Biochemist: The target is a pentapeptide repeat-containing protein from Lentzea, possibly just one domain of it. Its site is crowded with arginines, mixed with glycines and a few acidic and hydrophobic residues. How does an antibody Fv accommodate so much charge and still fit closely?

Target sequence: MTLRGTRFSGRADFTGTRFGSDLDCSGVRFGGRAVFRRAWFAGAASFAGTWFRGREDFVEAAFGGESSFENTRFENTRFGHRVHAG

Starting Fv: VH: EVQLVESGGGLVQPGGSLRLSCAASEFISKYDEMSWVRQAPGKGLEWVSVIDYRERTAYADSVKGRFTISRDNSKNTLYLQMNSLRAEDTGVYYCARSPESGFDYWGQGTLVTVSS VL: DIQMTQSPSSLSASVGDRVTITCQASQDVQIDVNWYQQKPGKAPKLLIFDATKLQTGVPSRFSASGSGTDFTFTISSLQPEDIATYYCHQDLFSPDTFGQGTRLEIK

Co-folded model of the target and the binder:
């Protein structure tokens, strides 16, 4: 699945979503709250170059494969750059 | 039902230190964000600090470098270490829980007075 | 920082009146606005979250609407126990910010 370069202007809500294969979220722009609470990433997940302008939520997210946050931009979020370590 | 109880407030001189505690009556989920919110006498609410389940922290600019938030999950307790206190830090300090959106549980607050 | 500006700062109304309080954000905060009631000497109590959603146990006379920068909080029929100060709050961007409050009194 690829969302590469997609712009989400409103709240992006993937609560409980199962990504059964590789996910390419590279270069995505999240203008509002980006919610991945209880999401499951079975394959590789890339957020490389992704822009989180608003609050991000990865609470209880599960990463089954490799994940990337290389050059990910966290603007005006509570905690900045560390969303995967968990 | 979760009950939050703050303690450790009091009268302190400028430049002094206080440590606030917030005890929960039952287990708070490790995934809940915990915040301190303060209110100067007769004034509105001001967010002060937050700690999340990974113990990541953030602070209002007015307290950054002077205040430290921490939590001890084994004791179900949140702390705020306040150093280099100033008169403008005077107010009631609330601890508050956020499970996702908004602060759904608040303690009753503890008064901090910073005065000569 | 995002400024949340409430209007009015205070108001007086009669029991049974429809009361409206507004909150304007200095930037687009989408639906990430919450409303609180604070009675004298008490902690704030969450009434509304995510712009429109009623917190469990809150009476249905309380409602709210809005998105983006303009938000409205309504009490459909004012009751004596609604004497309080009301606050809006945005939690999309750090730091969290509150409106300055609206003090509501009964005539």
């Amino acid at each position: 699945m690829t969302l590469r370069g997609t712009r989400f202007s409103g709240r992006a809500d993937f609560t409980g979503t199962r990504f059964g294969s590789d996910l390419d979220c590279s270069g995505v722009r999240f203008g509002g709250r980006a919610v991945f609470r209880r999401a499951w990433f079975a394959g590789a997940a890339s957020f490389a170059g992704t822009w989180f302008r608003g609050r991000e939520d990865f609470v209880e997210a599960a990463f089954g494969g490799e994940s990337s946050f290389e050059n990910t931009r966290f603007e005006n979020t509570r905690f900045g750059h560390r969303v995967h370590a968990g | 039902e979760v009950q939050l109880v703050e303690s450790g407030g009091g009268l302190v001189q400028p430049g002094g230190s206080l440590r606030l505690s917030c005890a929960a009556s039952e287990f708070i989920s490790k995934y809940d964000e915990m915040s301190w919110v303060r209110q100067a006498p007769g004034k509105g609410l001001e967010w002060v600090s937050v700690i999340d389940y990974r113990e990541r922290t953030a602070y209002a600019d007015s307290v950054k470098g002077r205040f430290t938030i921490s939590r001890d999950n084994s004791k179900n307790t949140l702390y705020l270490q306040m150093n280099s206190l100033r008169a403008e830090d005077t107010g009631v300090y609330y601890c508050a829980r956020s499970p996702e959106s908004g602060f759904d549980y608040w303690g009753q607050g503890t008064l901090v007075t910073v005065s000569s | 920082d995002i400024q949340m500006t409430q209007s009015p700062s205070s108001l007086s109304a009669s029991v049974g009146d429809r009361v409206t309080i507004t909150c304007q954000a200095s930037q687009d905060v989408q639906i990430d606005v919450n409303w609180y009631q604070q009675k004298p000497g008490k902690a704030p109590k969450l009434l509304i979250f995510d712009a429109t959603k009623l917190q469990t146990g809150v009476p249905s006379r309380f409602s709210a609407s809005g998105s983006g920068t303009d938000f409205t909080f309504t009490i459909s029929s004012l009751q004596p126990e609604d004497i309080a100060t009301y606050y809006c709050h945005q939690d999309l961007f750090s730091p969290d910010t509150f409106g300055q409050g609206t003090r509501l009194e009964i005539k």

Structural biologist: Every structure and binding change here is computed by a model, and none is measured. HC and LC mark the antibody's heavy and light chains, each numbered sequentially, and residues without a chain label belong to the target. Each round is compared with the baseline, the best design so far.

Biochemist: Do HC S35W, HC V50K, LC Q27W and LC F93Q together weaken or strengthen the grip?

Structural biologist: They are predicted to weaken it greatly. In the baseline, HC Val50 rests against Arg78 and Phe79, and LC Phe93 against Arg53, Gly54 and Asn76. HC Ser35 only grazes Arg78, as LC Gln27 does Arg53. The variant has no reliable pose. Lysine beside Arg78 could be repelled, but this round cannot separate the substitutions.

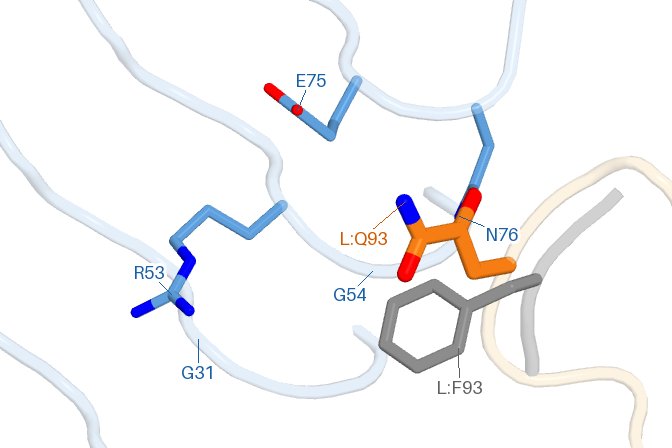
LC F93Q near Arg53, Gly54 and Asn76, with the old side chain gray, the new one orange and target residues blue. Here and below, any dashes link polar atoms that lie close in one sampled model; the text counts only contacts that most of the models share.

Biochemist: What happens with HC R56N, LC I31Q, LC D32E and LC S94N?

Structural biologist: Binding probably deteriorates. LC Asn94 adds hydrogen bonds to Arg55, Arg78 and the backbone of Asn76 and Thr77. HC Asn56 still meets Phe79, and LC Glu32 still pairs with Arg11 and Arg33. But LC position 31 lets go of Arg11, and salt bridges from HC Glu33 to Arg55 and HC Glu100 to Arg37 disappear. Those losses may outweigh the gains.

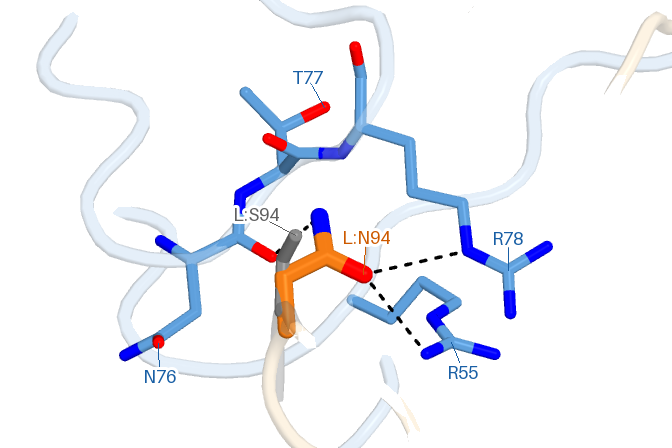
LC S94N with Arg55, Asn76, Thr77 and Arg78.

Biochemist: How should HC P99Y rank against the baseline?

Structural biologist: About level in predicted binding. Tyrosine keeps proline's backbone hydrogen bond to Arg37, lies against that residue and hydrogen-bonds to Glu60. Meanwhile, LC Asp91 loses its backbone bond to Arg55. The added contacts bring no net benefit, so proline stays.

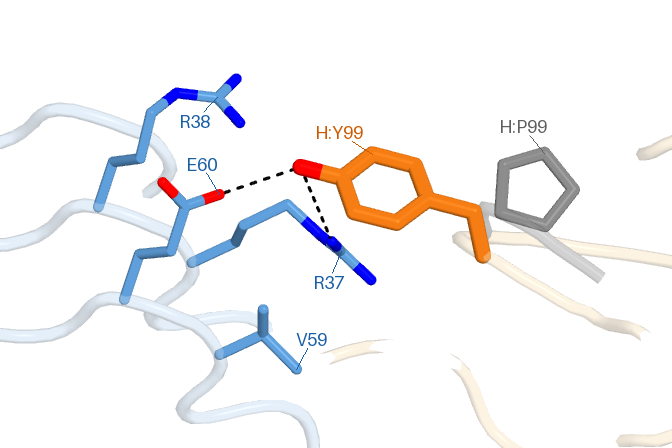
HC P99Y with Arg37, Val59 and Glu60.

Biochemist: Predict the consequence of LC D96E for target engagement.

Structural biologist: Probably weaker engagement. Either acid forms a salt bridge with Arg78, but HC Glu100 now loses its bridge to Arg37 and its backbone bond to Arg33. Perhaps the longer side chain preserves its own pairing by shifting the interface.

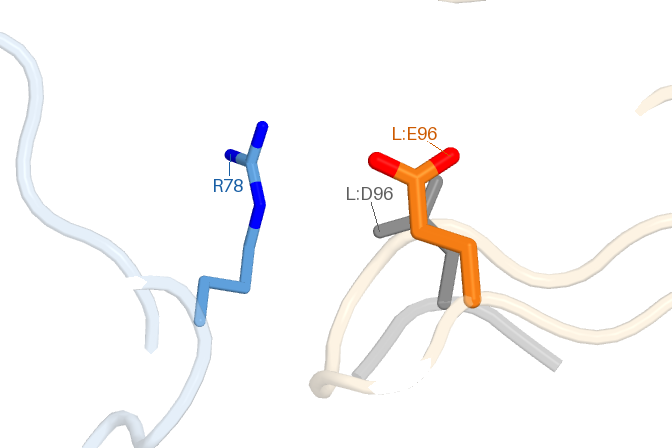
LC D96E with Arg78.

Biochemist: After HC E33D, HC S35D, LC D32L and LC F93L, does the antibody attach better?

Structural biologist: No, it is expected to attach far less well, and its placement becomes uncertain. The set shortens the HC Glu33 side chain that reaches Arg55 and Arg78, adds an acid near Arg78, removes the LC Asp32 charge that holds Arg11 and Arg33, and drops the LC Phe93 ring. Any of these could contribute.

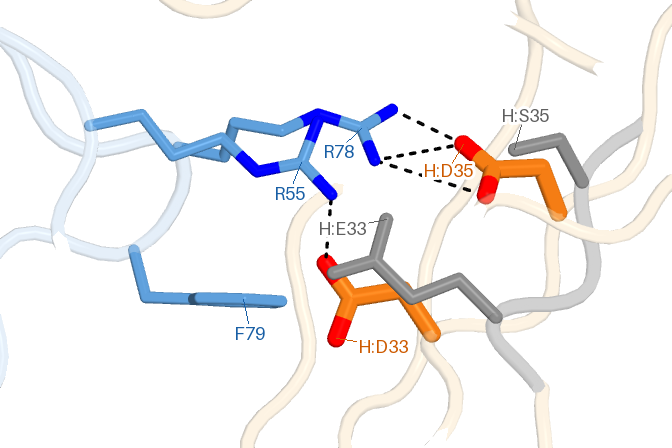
HC E33D and HC S35D with Arg55, Arg78 and Phe79.

Biochemist: Does LC F93Q alone leave binding unchanged?

Structural biologist: No, predicted binding falls sharply, with no dependable pose. This substitution is therefore damaging without its earlier companions. In CDR-L3, phenylalanine lays a flat face across Arg53, Gly54 and Asn76, which flexible, polar glutamine presumably cannot imitate.

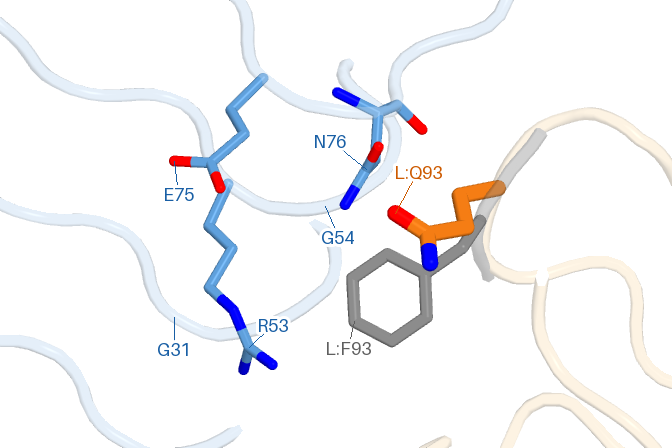
LC F93Q laid onto the earlier design's pose, with Arg53, Gly54 and Asn76.

Biochemist: Does the neighboring LC L92Y tighten or loosen the grip?

Structural biologist: It loosens it greatly in the prediction. Leucine nestles against Gly32 and Arg33 while its backbone hydrogen-bonds to that of Arg55. The model cannot settle on a placement for the tyrosine variant, possibly because the ring is too large for this space.

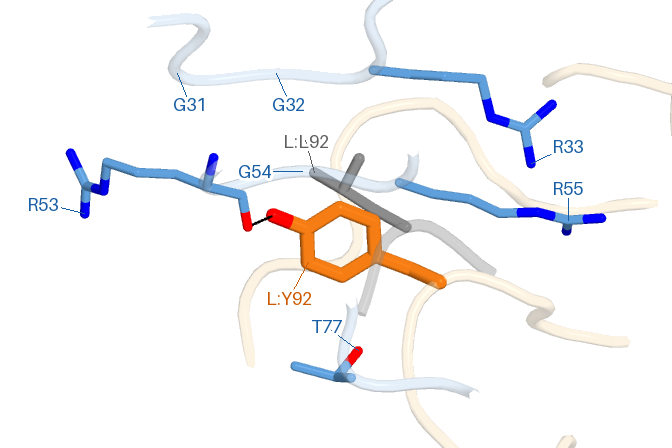
LC L92Y with Gly32, Arg33 and Arg55.

Biochemist: What happens with LC L92I?

Structural biologist: Binding probably deteriorates. Isoleucine keeps the Gly32 contact and the backbone bond to Arg55 but loses Arg33, and packing on Asn76 passes from LC Phe93 to LC Ser94. Isoleucine matches leucine in size but branches nearer the backbone, so shape seems to matter too.

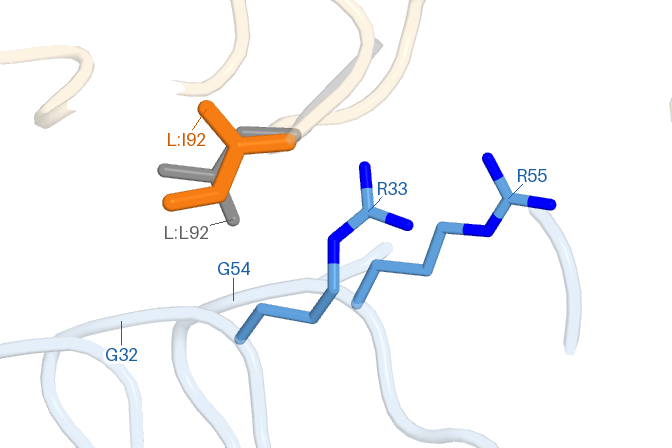
LC L92I with Gly32, Arg33, Gly54 and Arg55.

Biochemist: Where does LC Q30L rank?

Structural biologist: Below the baseline in predicted binding, and its pose is unresolved. This CDR-L1 glutamine sits against Gly10 and hydrogen-bonds to the backbone of Ser9 and Arg11. Leucine has no polar side-chain group, which plausibly leaves that backbone without a partner.

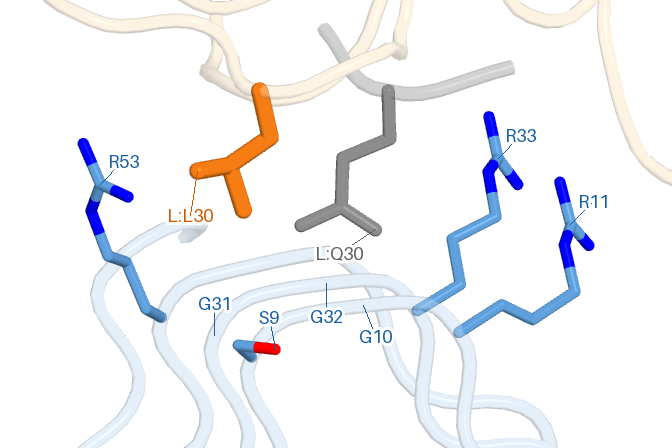
LC Q30L with Ser9, Gly10 and Arg11.

Biochemist: What do you predict for engagement with HC Y31K?

Structural biologist: Probably stronger engagement, so this becomes the baseline. Like tyrosine, the CDR-H1 lysine lies along Val59 and Glu60, but it adds a salt bridge to Glu60. A positive charge seems to suit this acidic part of the site. HC Glu100 also moves clear of the like-charged Asp57, although LC Asp91 loses its backbone bond to Arg55.

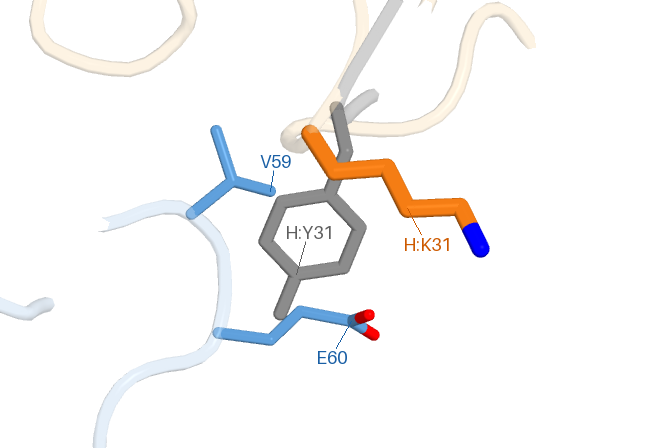
HC Y31K with Val59 and Glu60.

Biochemist: With HC S101D, does it attach better than that new baseline?

Structural biologist: No, much less well by the model. The serine's hydrogen bond to Arg33 becomes a salt bridge, while HC Lys31 loses Val59 and LC Leu92 loses Gly54. These contacts hardly explain so large a drop. Arg33 already pairs with LC Asp32 and LC Asp91, so another acid may crowd like charges together.

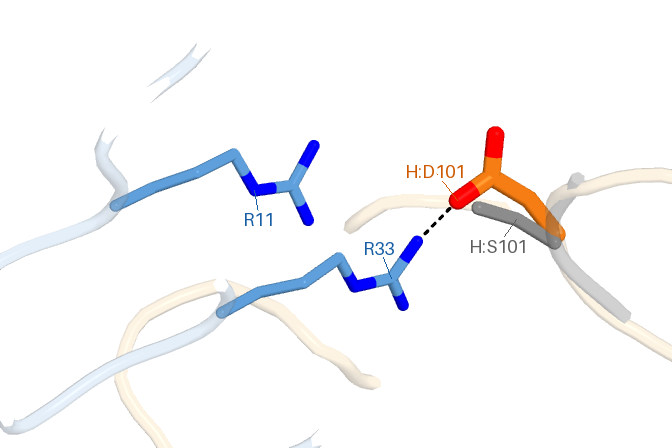
HC S101D with Arg11 and Arg33.

Biochemist: Does LC S94R leave binding as it is?

Structural biologist: No, computed binding goes down. Arginine retains a backbone hydrogen bond to Asn76 but brings positive charge close to Arg55. Despite new HC Tyr53 contacts with Phe58, HC Glu33 loses its bridge to Arg78, and HC Asp52 and HC Arg56 leave Phe79. Repulsion may be unsettling this region.

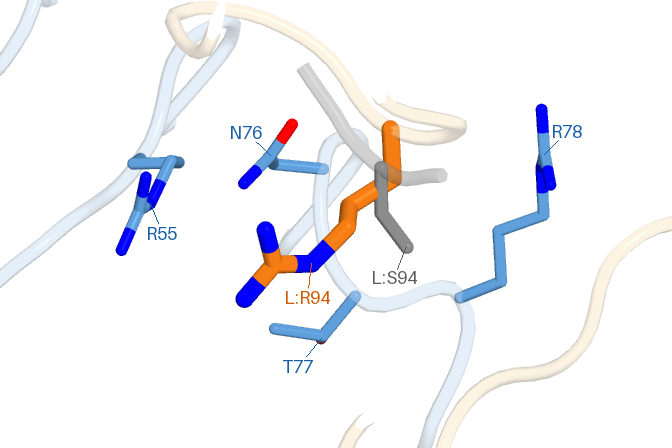
LC S94R with Arg55, Asn76, Thr77 and Arg78.

Biochemist: Does LC S94M strengthen or weaken the grip?

Structural biologist: Neither, the modelled grip is essentially unchanged. Methionine keeps the backbone bond to Asn76 and leans on Thr77 and Arg78. A long neutral side chain is tolerated, suggesting that arginine's difficulty lies more in charge than length. Serine stays.

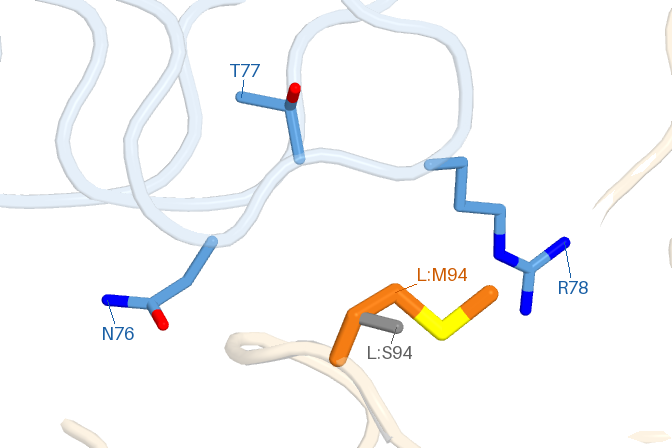
LC S94M with Asn76, Thr77 and Arg78.

Biochemist: What happens with HC K31R, HC D52Y, LC D50F and LC F93W?

Structural biologist: Binding probably deteriorates severely, and no trustworthy pose emerges. HC position 31 stays positive, but LC Asp50 gives up the charge that pairs with Arg11. Larger side chains also replace HC Asp52 beside Phe79 and LC Phe93 over Gly54. Lost charge and crowding are both plausible causes.

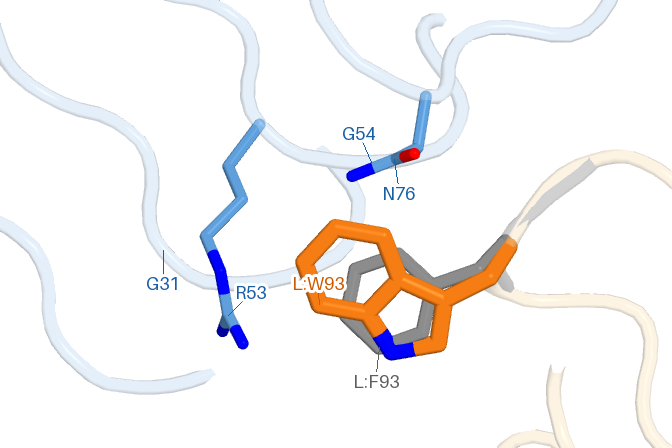
LC F93W laid onto the earlier design's pose, with Arg53, Gly54 and Asn76.

Biochemist: How does the variant with HC K30R, HC R54D, LC Q30N and LC D91E rank?

Structural biologist: Above the baseline in predicted binding, and all four substitutions carry forward. LC Glu91 keeps the bridges to Arg33 and Arg55 and also reaches Arg78. LC Asn30 preserves the hydrogen bonds to the Ser9 and Arg11 backbone and adds contact with Gly32, consistent with an amide suiting that position. HC Arg30 just brushes Val59 and Glu60, while HC Lys31 loosens from them, and HC position 54 gives up His84 and Ala85. The light-chain gains offer an explanation, but no substitution can be credited alone.

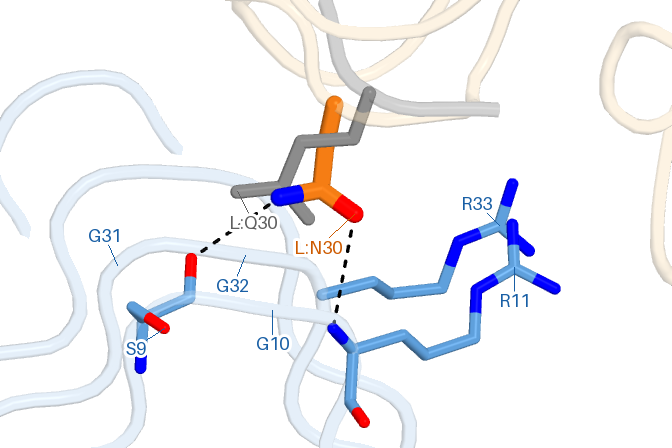
LC Q30N with Ser9, Gly10, Arg11 and Gly32.

Biochemist: Predict engagement after HC K31Y, HC A58S, HC E100G and LC E91D.

Structural biologist: Probably far weaker engagement. HC Gly100 keeps its backbone bonds to Arg33 and Arg55 but loses glutamate's packing and salt bridge with Arg37, and HC Pro99 loses its bond there too. LC Asp91 no longer reaches Arg78, while HC position 58 remains marginal. HC Tyr31 contacts Arg37, Val59 and Glu60, and HC Arg30 pairs with Glu60, evidently without compensating. The lost arginine pairings are likely suspects, though neither is isolated.

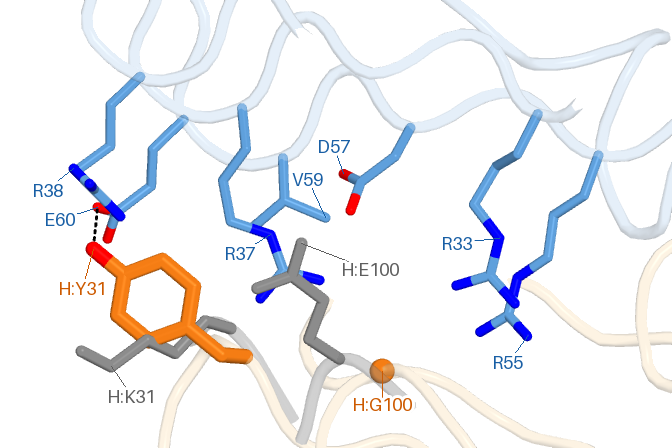
HC E100G and HC K31Y with Arg33, Arg37, Arg55, Val59 and Glu60.

Biochemist: Which design is best overall?

Structural biologist: The one carrying HC K30R, HC Y31K, HC R54D, LC Q30N and LC D91E. It is predicted to bind far better than the start, with moderate confidence in its interface.

Final Fv: VH: EVQLVESGGGLVQPGGSLRLSCAASEFISRKDEMSWVRQAPGKGLEWVSVIDYDERTAYADSVKGRFTISRDNSKNTLYLQMNSLRAEDTGVYYCARSPESGFDYWGQGTLVTVSS VL: DIQMTQSPSSLSASVGDRVTITCQASQDVNIDVNWYQQKPGKAPKLLIFDATKLQTGVPSRFSASGSGTDFTFTISSLQPEDIATYYCHQELFSPDTFGQGTRLEIK

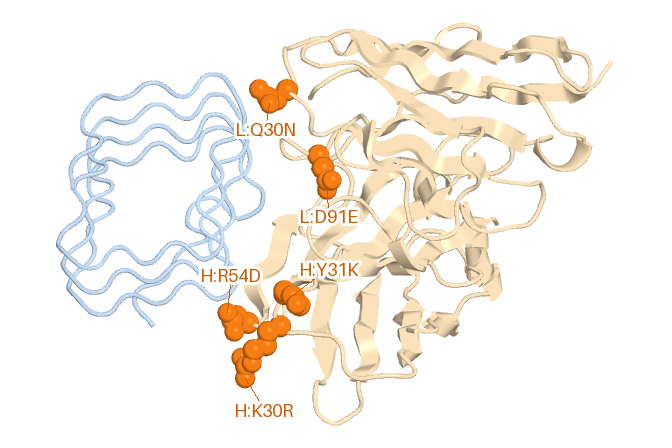
The final complex, with the target pale blue, the antibody pale orange and side chains that differ from the start as orange spheres.

Biochemist: So what does this target want from a binder?

Structural biologist: The predictions favor acids placed precisely against its arginines: LC Asp32 and LC Asp50 at Arg11, LC Glu91 among Arg33, Arg55 and Arg78, HC Glu33 and LC Asp96 at Arg78, and HC Glu100 at Arg37. They favor LC Leu92 and LC Phe93 against the glycine-containing loops, an amide at LC position 30 for the exposed backbone, and lysine over tyrosine at HC position 31, near Glu60. HC Val50, HC Asp52 and HC Arg56 cover Phe79.

They disfavor another acid at HC position 101, a longer one at LC position 96, positive charge at LC position 94, and reshaping LC Leu92 or replacing LC Phe93. An added contact seems worthwhile only when the surrounding network survives it.